The target was a BFN domain-containing protein from Planctomycetota.

Target sequence: MLVPVNISRLLIREMADSQFVTLQEVEGSRSFPIAIGLNEAFAIERRMNGTVPPRPQTHDLLDSILASMDAKLVRIEIHDLDAGTFHARLVLEHEGRSITVDSRPSDALALGVASDTPVFVEDAVIEEAGSVASSSDGGGPSESPGFDEDLDEDDSEFQ

Starting minibinder sequence: GYRYRLFEYPPYETPEADKRLIEAAKNAGLSIEQVREIMEEIAEEPGEGLVRLYVPEPIPPSEQ

Here is the predicted structure of the unmutated complex.
């Protein structure tokens, strides 16, 4: 069952490896953070602020592509947490039909925040992400929030 | 809709910086539990430089 959520905060620390966007139930008390990269956090930040760059950046270009194709972003669904990675989808409307497009949560949020696009999370996902077992230890590595993308690609293969 | 209020803080390695974050987060309407969560996220990966925190606030009807 999908439950509506919104962004309750965005935390950016440019020298840290991960940045955090936290989602919270609109009509409930559950929340969960998503760990994202710095570039992804900047994209969300810029579009939150409504800043229009001199040249379209990626998410502005995506908006233009959707508009040019007469497609509308209707909602965002965060539908799975698999091996520590959150999975999202864009739900589009085109010619009266519903189309889904796979997305990282960070990209979906960057697209949707500029137009207040509704965001939903599967109940099982927010239940898993908000596991109380992680809160009792005060934030060790095993209690890291789920991620926007796989972390093993961030291992230094240049070692 | 919503707009997002920005709070900027110095690095959290001093008690004074912690107090400033706590105070500003409360002024932004965050609960004590939300502040604890932010502090835990920061503590998991300490870093140098400013911390930027964005929190949503409703847009007043007079500014629409």
């Amino acid at each position: 069952m999908l439950v509506p959520v919104n962004i309750s905060r965005l935390l950016i620390r440019e020298m840290a490896d991960s940045q955090f966007v936290t989602l919270q139930e609109v009509e409930g008390s559950r929340s969960f953070p998503i760990a994202i990269g710095l570039n992804e956090a900047f994209a969300i930040e810029r579009r939150m602020n409504g800043t229009v760059p001199p040249r379209p950046q990626t998410h502005d270009l995506l908006d233009s592509i959707l508009a040019s194709m007469d497609a509308k972003l209707v909602r965002i669904e965060i539908h799975d947490l698999d091996a520590g990675t959150f999975h999202a989808r864009l739900v589009l409307e085109h010619e009266g039909r519903s189309i889904t497009v796979d997305s990282r949560p960070s990209d979906a949020l960057a697209l949707g925040v500029a137009s207040d696009t509704p965001v939903f999370v599967e109940d099982a996902v927010i239940e898993e992400a908000g596991s109380v077992a992680s809160s009792s230890d005060g934030g060790g590595p095993s209690e890291s929030p789920g991620f926007d993308e796989d972390l093993d690609e961030d291992d230094s293969e240049f070692q | 809709g919503y707009r997002y209020r920005l709070f900027e803080y110095p690095p959290y390695e001093t008690p004074e910086a912690d107090k400033r974050l706590i105070e500003a987060a409360k002024n932004a309407g965050l609960s004590i539990e939300q502040v604890r969560e932010i502090m835990e996220e920061i503590a998991e990966e300490p870093g140098e430089g400013l911390v930027r925190l964005y929190v949503p606030e409703p847009i007043p009807p007079s500014e629409q």

All structures and binding effects described here were model predictions, and experiments might show otherwise.

The first trial, E41K, basically pushed predicted binding downward. In the binder's second helix, E41 had formed a salt bridge with target R9 and rested against target F20. The variant could not be placed reliably, but a lysine facing arginine plausibly turned attraction into repulsion.

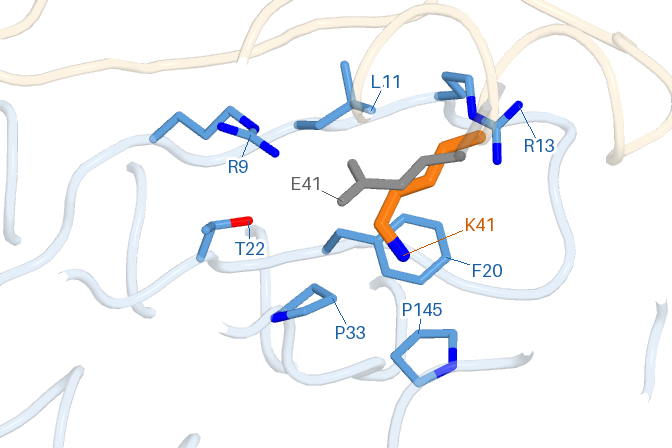
E41K overlaid on the earlier pose, with the old side chain gray, the new one orange and target residues, including R9 and F20, blue. The close-ups each come from a single predicted structure, whose polar contacts are dashed; the text follows the consensus of the predictions, so the two can differ.

Predicted affinity following I38N also turned out lower. Binder I38, a helical turn away, had lain against target R9. No dependable pose emerged, although a small polar amide would probably cover the arginine's aliphatic stem less well.

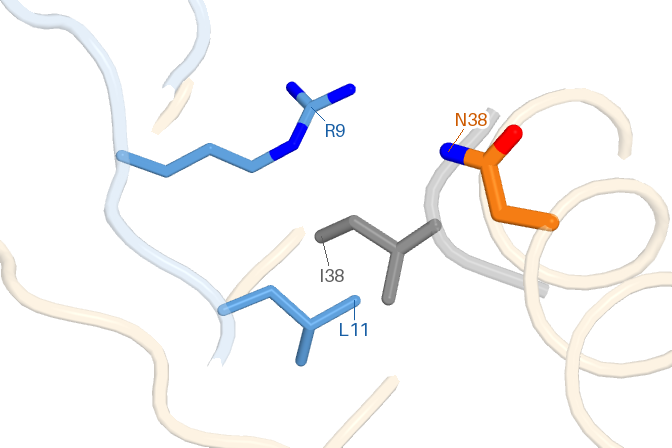
I38N overlaid on the earlier pose, with target R9 and L11.

Carrying Y4N+E48Y, the binder was expected to attach less firmly. Its first-strand Y4 had contacted target M48 and V113, whereas its loop residue E48 only grazed target M15. Losing the aromatic ring seemed the likelier cause, but the pose was uncertain and neither mutation was tested alone.

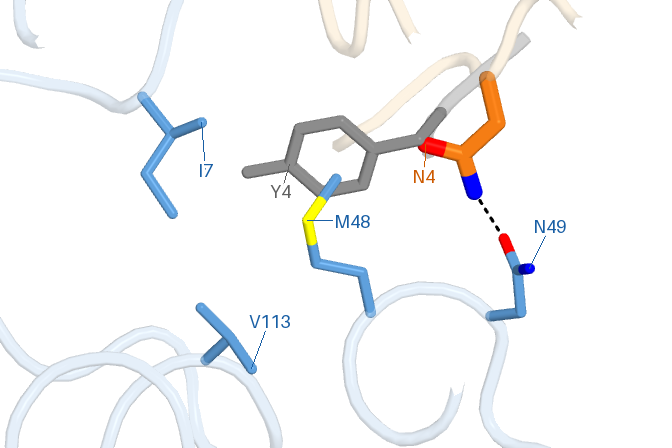
Y4N with target I7, M48, N49 and V113.

Applied to the starting binder, E13A+E44A was predicted to benefit binding, and the variant became the reference, the design on which further trials built. Neither position, in a loop and the second helix respectively, contacted the target steadily before or after. Binder E45 lost its contacts with target A16 and D17, so reduced repulsion between acidic residues may have contributed.

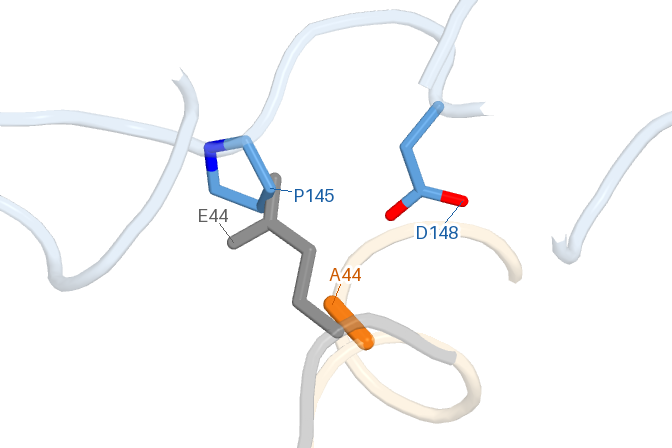
E44A with target P145 and D148, the old binder overlaid on the new pose.

The binder bearing E37L underperformed the reference in the predictions. Its second helix lost the carboxylate that had paired with target R9. Although the variant's pose was unresolved, the result suggested that this salt bridge mattered.

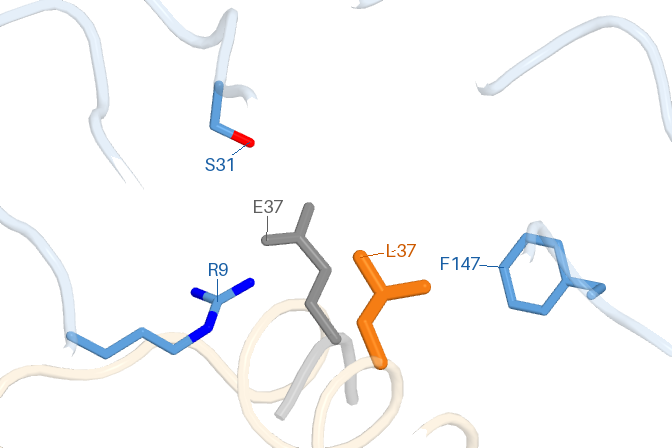
E37L overlaid on the earlier pose, with target R9, S31 and F147.

E41L+P56R pushed computed binding upward, and both mutations were retained. Binder L41 exchanged the salt bridge to target R9 for nonpolar contacts with target L11, F20, P33 and P145. In the binder's second strand, R56 reached target N6 and I7 and formed a backbone hydrogen bond with S8, which proline had merely touched. Proline lacks a backbone NH, so replacing it plausibly extended the strand pairing, though the trial did not separate the mutations.

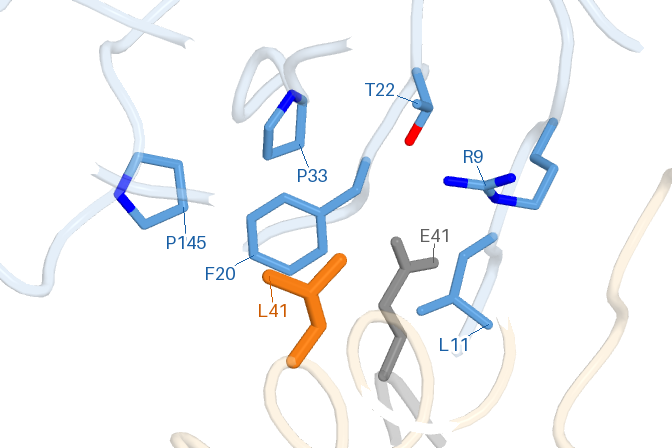
E41L with target R9, L11, F20, P33 and P145.

Modelled affinity following Q34E was essentially unchanged, and the reference stood. This second-helix residue stayed against target R9 and added a salt bridge to it, without evident benefit.

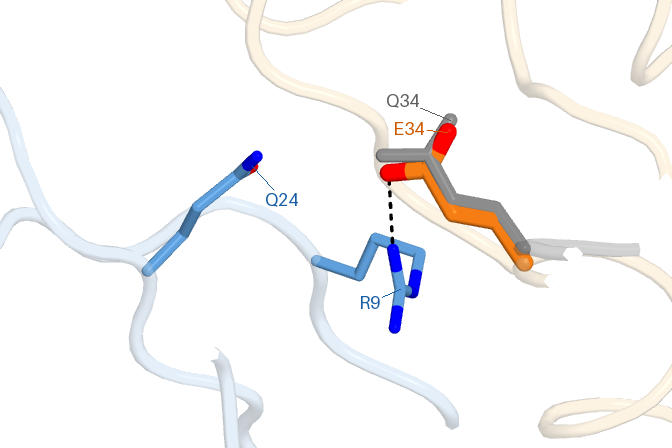
Q34E with target R9 and Q24.

Carrying A25L, the binder was predicted to attach far more firmly, and the mutation was kept. Neither residue at this first-helix position made lasting contact with the target. Binder I42 shifted its packing from target R13 to L11, but such small rearrangements hardly explained the gain. The larger leucine may have stabilized the binder's own fold.

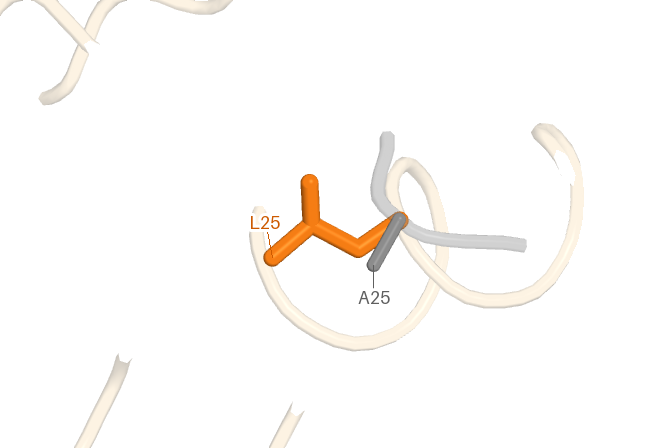
A25L, with no target residue near enough to draw.

Applied to this reference, R52N+V55G was predicted to be highly detrimental. In the binder's second strand, R52 had paired with the backbone of target I12 and formed salt bridges with target E14 and E45, while V55 only brushed target S8 and R9. No reliable pose remained. Asparagine removed the positive charge and glycine probably loosened the strand, so either could have been responsible.

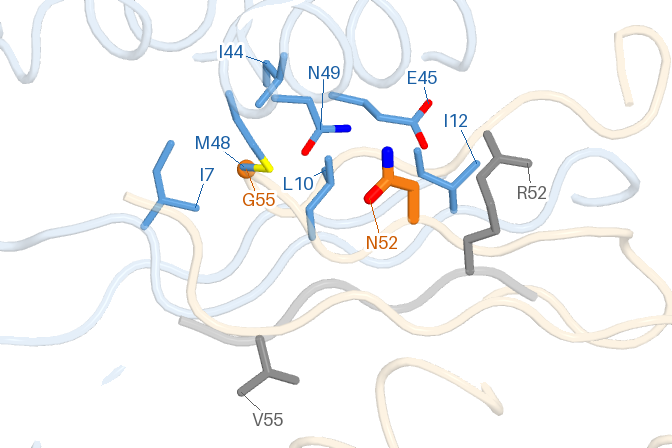
R52N+V55G overlaid on the earlier pose, with target residues including L10, I12 and E45.

The binder bearing P11R+Y12L+Q34E outperformed the reference in the model and replaced it. Binder E34 formed a salt bridge with target R9, which the glutamine had scarcely reached. The binder's first-strand R11 approached the like-charged target R13, and loop position 12 remained without steady contact. Because Q34E alone had been neutral earlier, the source of the gain was unclear.

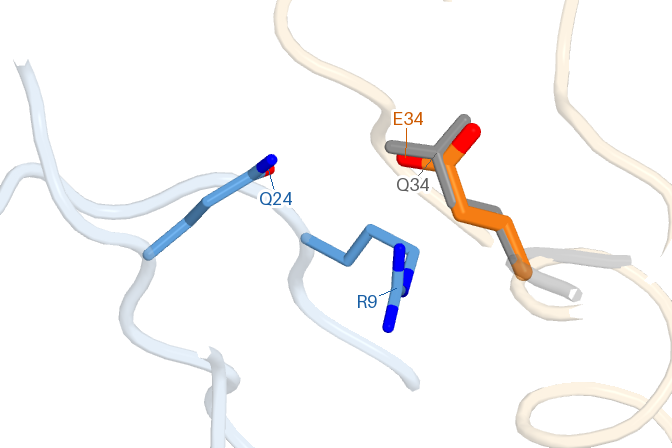
Q34E beside target R9 and Q24.

I42L+E45K moved predicted binding downward and was discarded. In the binder's second helix, L42 touched target L11 and R13 but lacked the isoleucine's backbone hydrogen bond to R13. In the following loop, K45 gave up the contacts with target A16 and D17, including a hydrogen bond to the D17 backbone. These losses apparently outweighed any relief of charge repulsion.

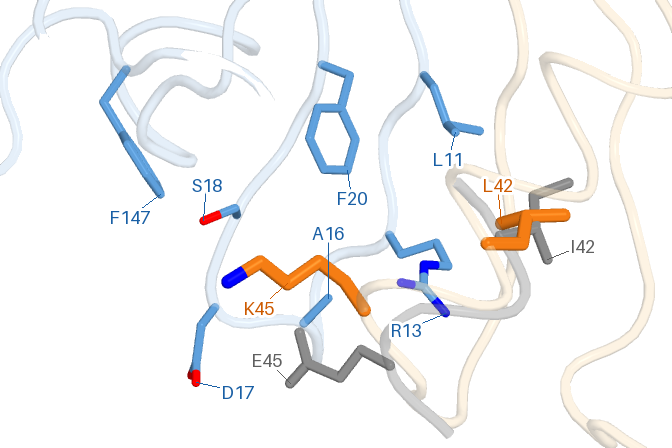
I42L+E45K with target L11, R13, A16 and D17.

Computed affinity following P10M turned out higher, and the mutation was carried forward. This first-strand position had no persistent target contact in either form, although binder L53 gained packing against target R9. An indirect effect, perhaps a more regular strand without proline, seemed likely.

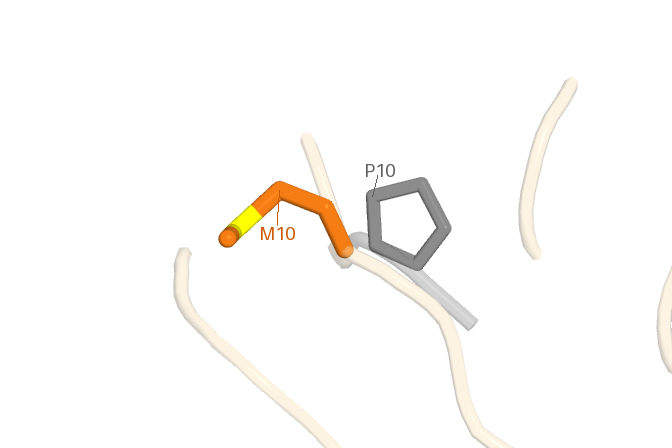
P10M, with no target residue near enough to draw.

Carrying A24L+A44K+R56L, the binder was expected to attach about as firmly, so the reference was kept. Binder position 24 remained outside the interface, and K44 hydrogen-bonded to the backbone of target E143. Binder L56 lost contact with target N6 but preserved the pairing with S8, consistent with the backbone mattering more here than the charge.

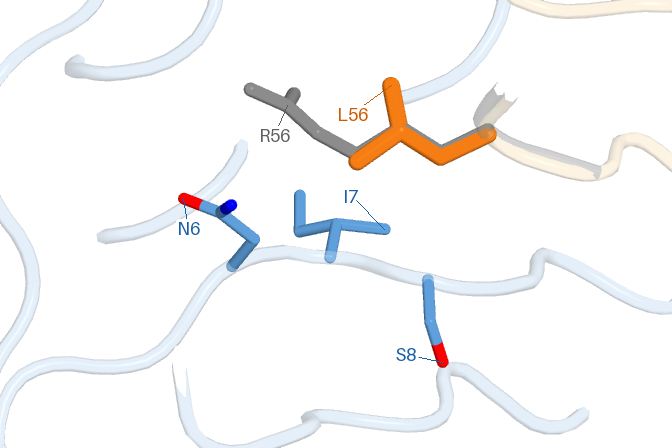
R56L with target N6, I7 and S8.

Applied to the same reference, L41I+Y54F was predicted to impair binding. In the binder's second strand, F54 retained the tyrosine's backbone pairing and packing but, lacking the hydroxyl, lost hydrogen bonds to target E45 and N49. Binder I41 gained contact with target L11 but lost the backbone bond to R13, and binder R52 lost its salt bridge to target E14. The missing hydroxyl was a plausible cause, though it was not isolated.

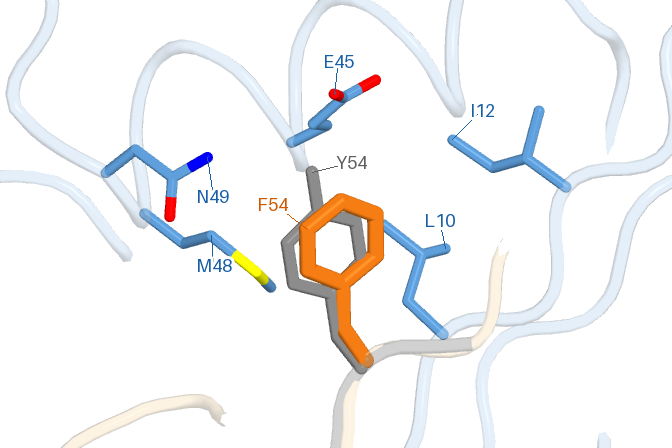
Y54F with target L10, E45, M48 and N49.

The binder bearing F7L+K26I performed like the reference in the predictions and was not adopted. These positions, in its first strand and first helix, never engaged the target steadily, and the accompanying shifts around target L11 and R13 had no evident net effect.

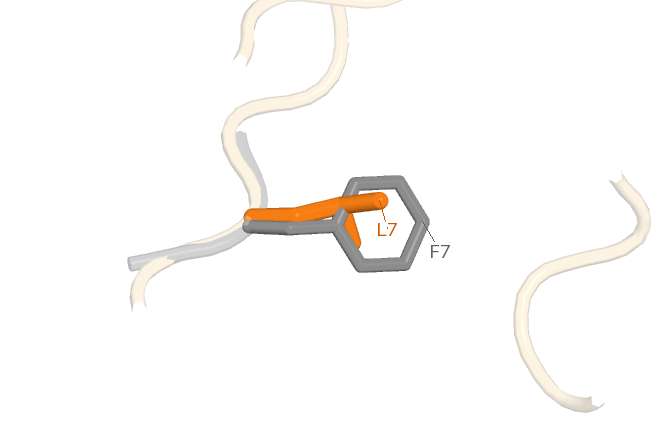
F7L, with no target residue near enough to draw.

The reversion L41E basically left predicted binding where it was, and leucine stayed. Binder E41 recovered the salt bridge to target R9 and kept contact with F20 while losing P33. Charge pairing and nonpolar packing thus appeared interchangeable here, hinting that P56R had contributed to the earlier joint gain.

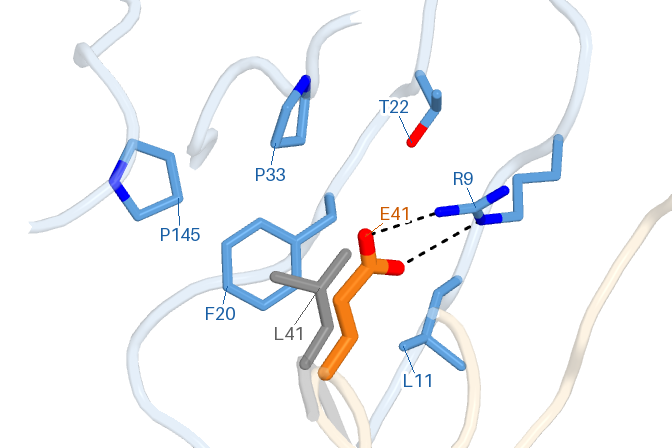
L41E with target R9, L11, F20 and P33.

Predicted affinity following E40M was about the same, and the mutation was set aside. Neither side chain at this second-helix position held a stable contact with the target.

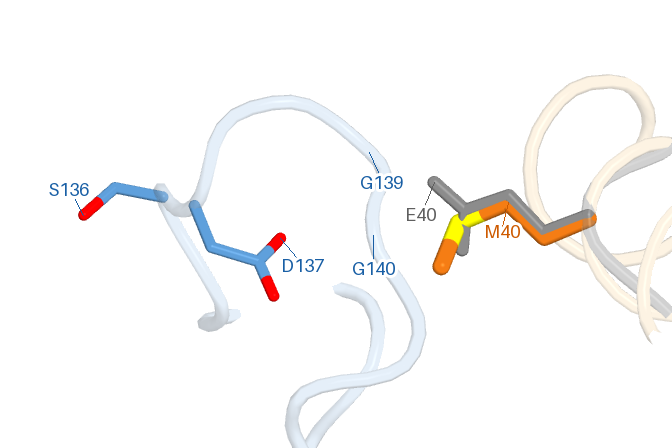
E40M with target S136, D137, G139 and G140.

Carrying E34D, the binder was modelled to attach with similar firmness, leaving the reference in place. Binder D34 formed a salt bridge with target R9, which E34 by then only skimmed. As with Q34E alone, an added charge pair from this position made little difference.

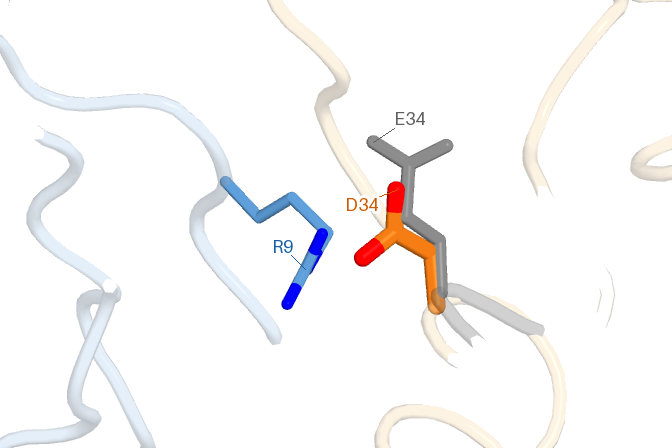
E34D with target R9.

The best design overall combined P10M+P11R+Y12L+E13A+A25L+Q34E+E41L+E44A+P56R and was predicted to bind far better than the starting binder, with a confidently modelled interface.

Final sequence: GYRYRLFEYMRLATPEADKRLIEALKNAGLSIEEVREIMELIAAEPGEGLVRLYVREPIPPSEQ

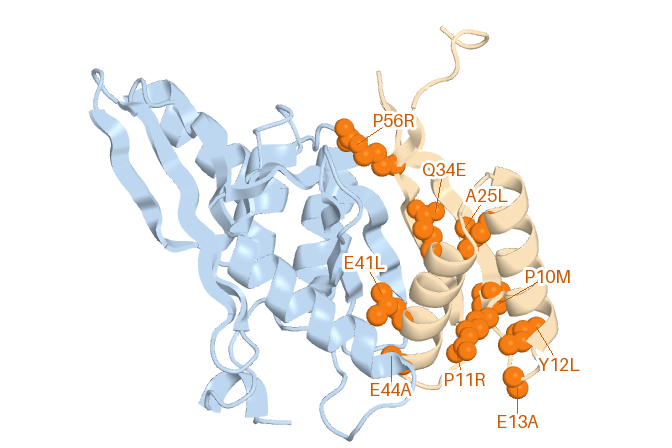
The final complex, with the target pale blue, the binder pale orange and side chains that differ from the start as orange spheres.

Taken together, the predictions favored a binder strand whose positions 52, 54 and 56 paired with the backbone of target I12, L10 and S8. The preferred strand had arginine at 52 for target E14 and E45, tyrosine at 54 for target E45, M48 and N49, and a residue with a backbone NH, such as arginine or leucine, at 56. Binder Y4 added aromatic packing on target M48. All these preferences were inferred from combined mutations.

Around target R9, the predictions favored an acidic residue at binder position 37, a hydrophobic one at 38, and either leucine or glutamate at 41. They disfavored lysine at 41, joint replacement of binder I42 and E45, and loss of R52 together with a glycine in the pairing strand. Away from the interface, they favored methionine at binder position 10 and especially leucine at 25, possibly because these supported the fold that presented the binding surface.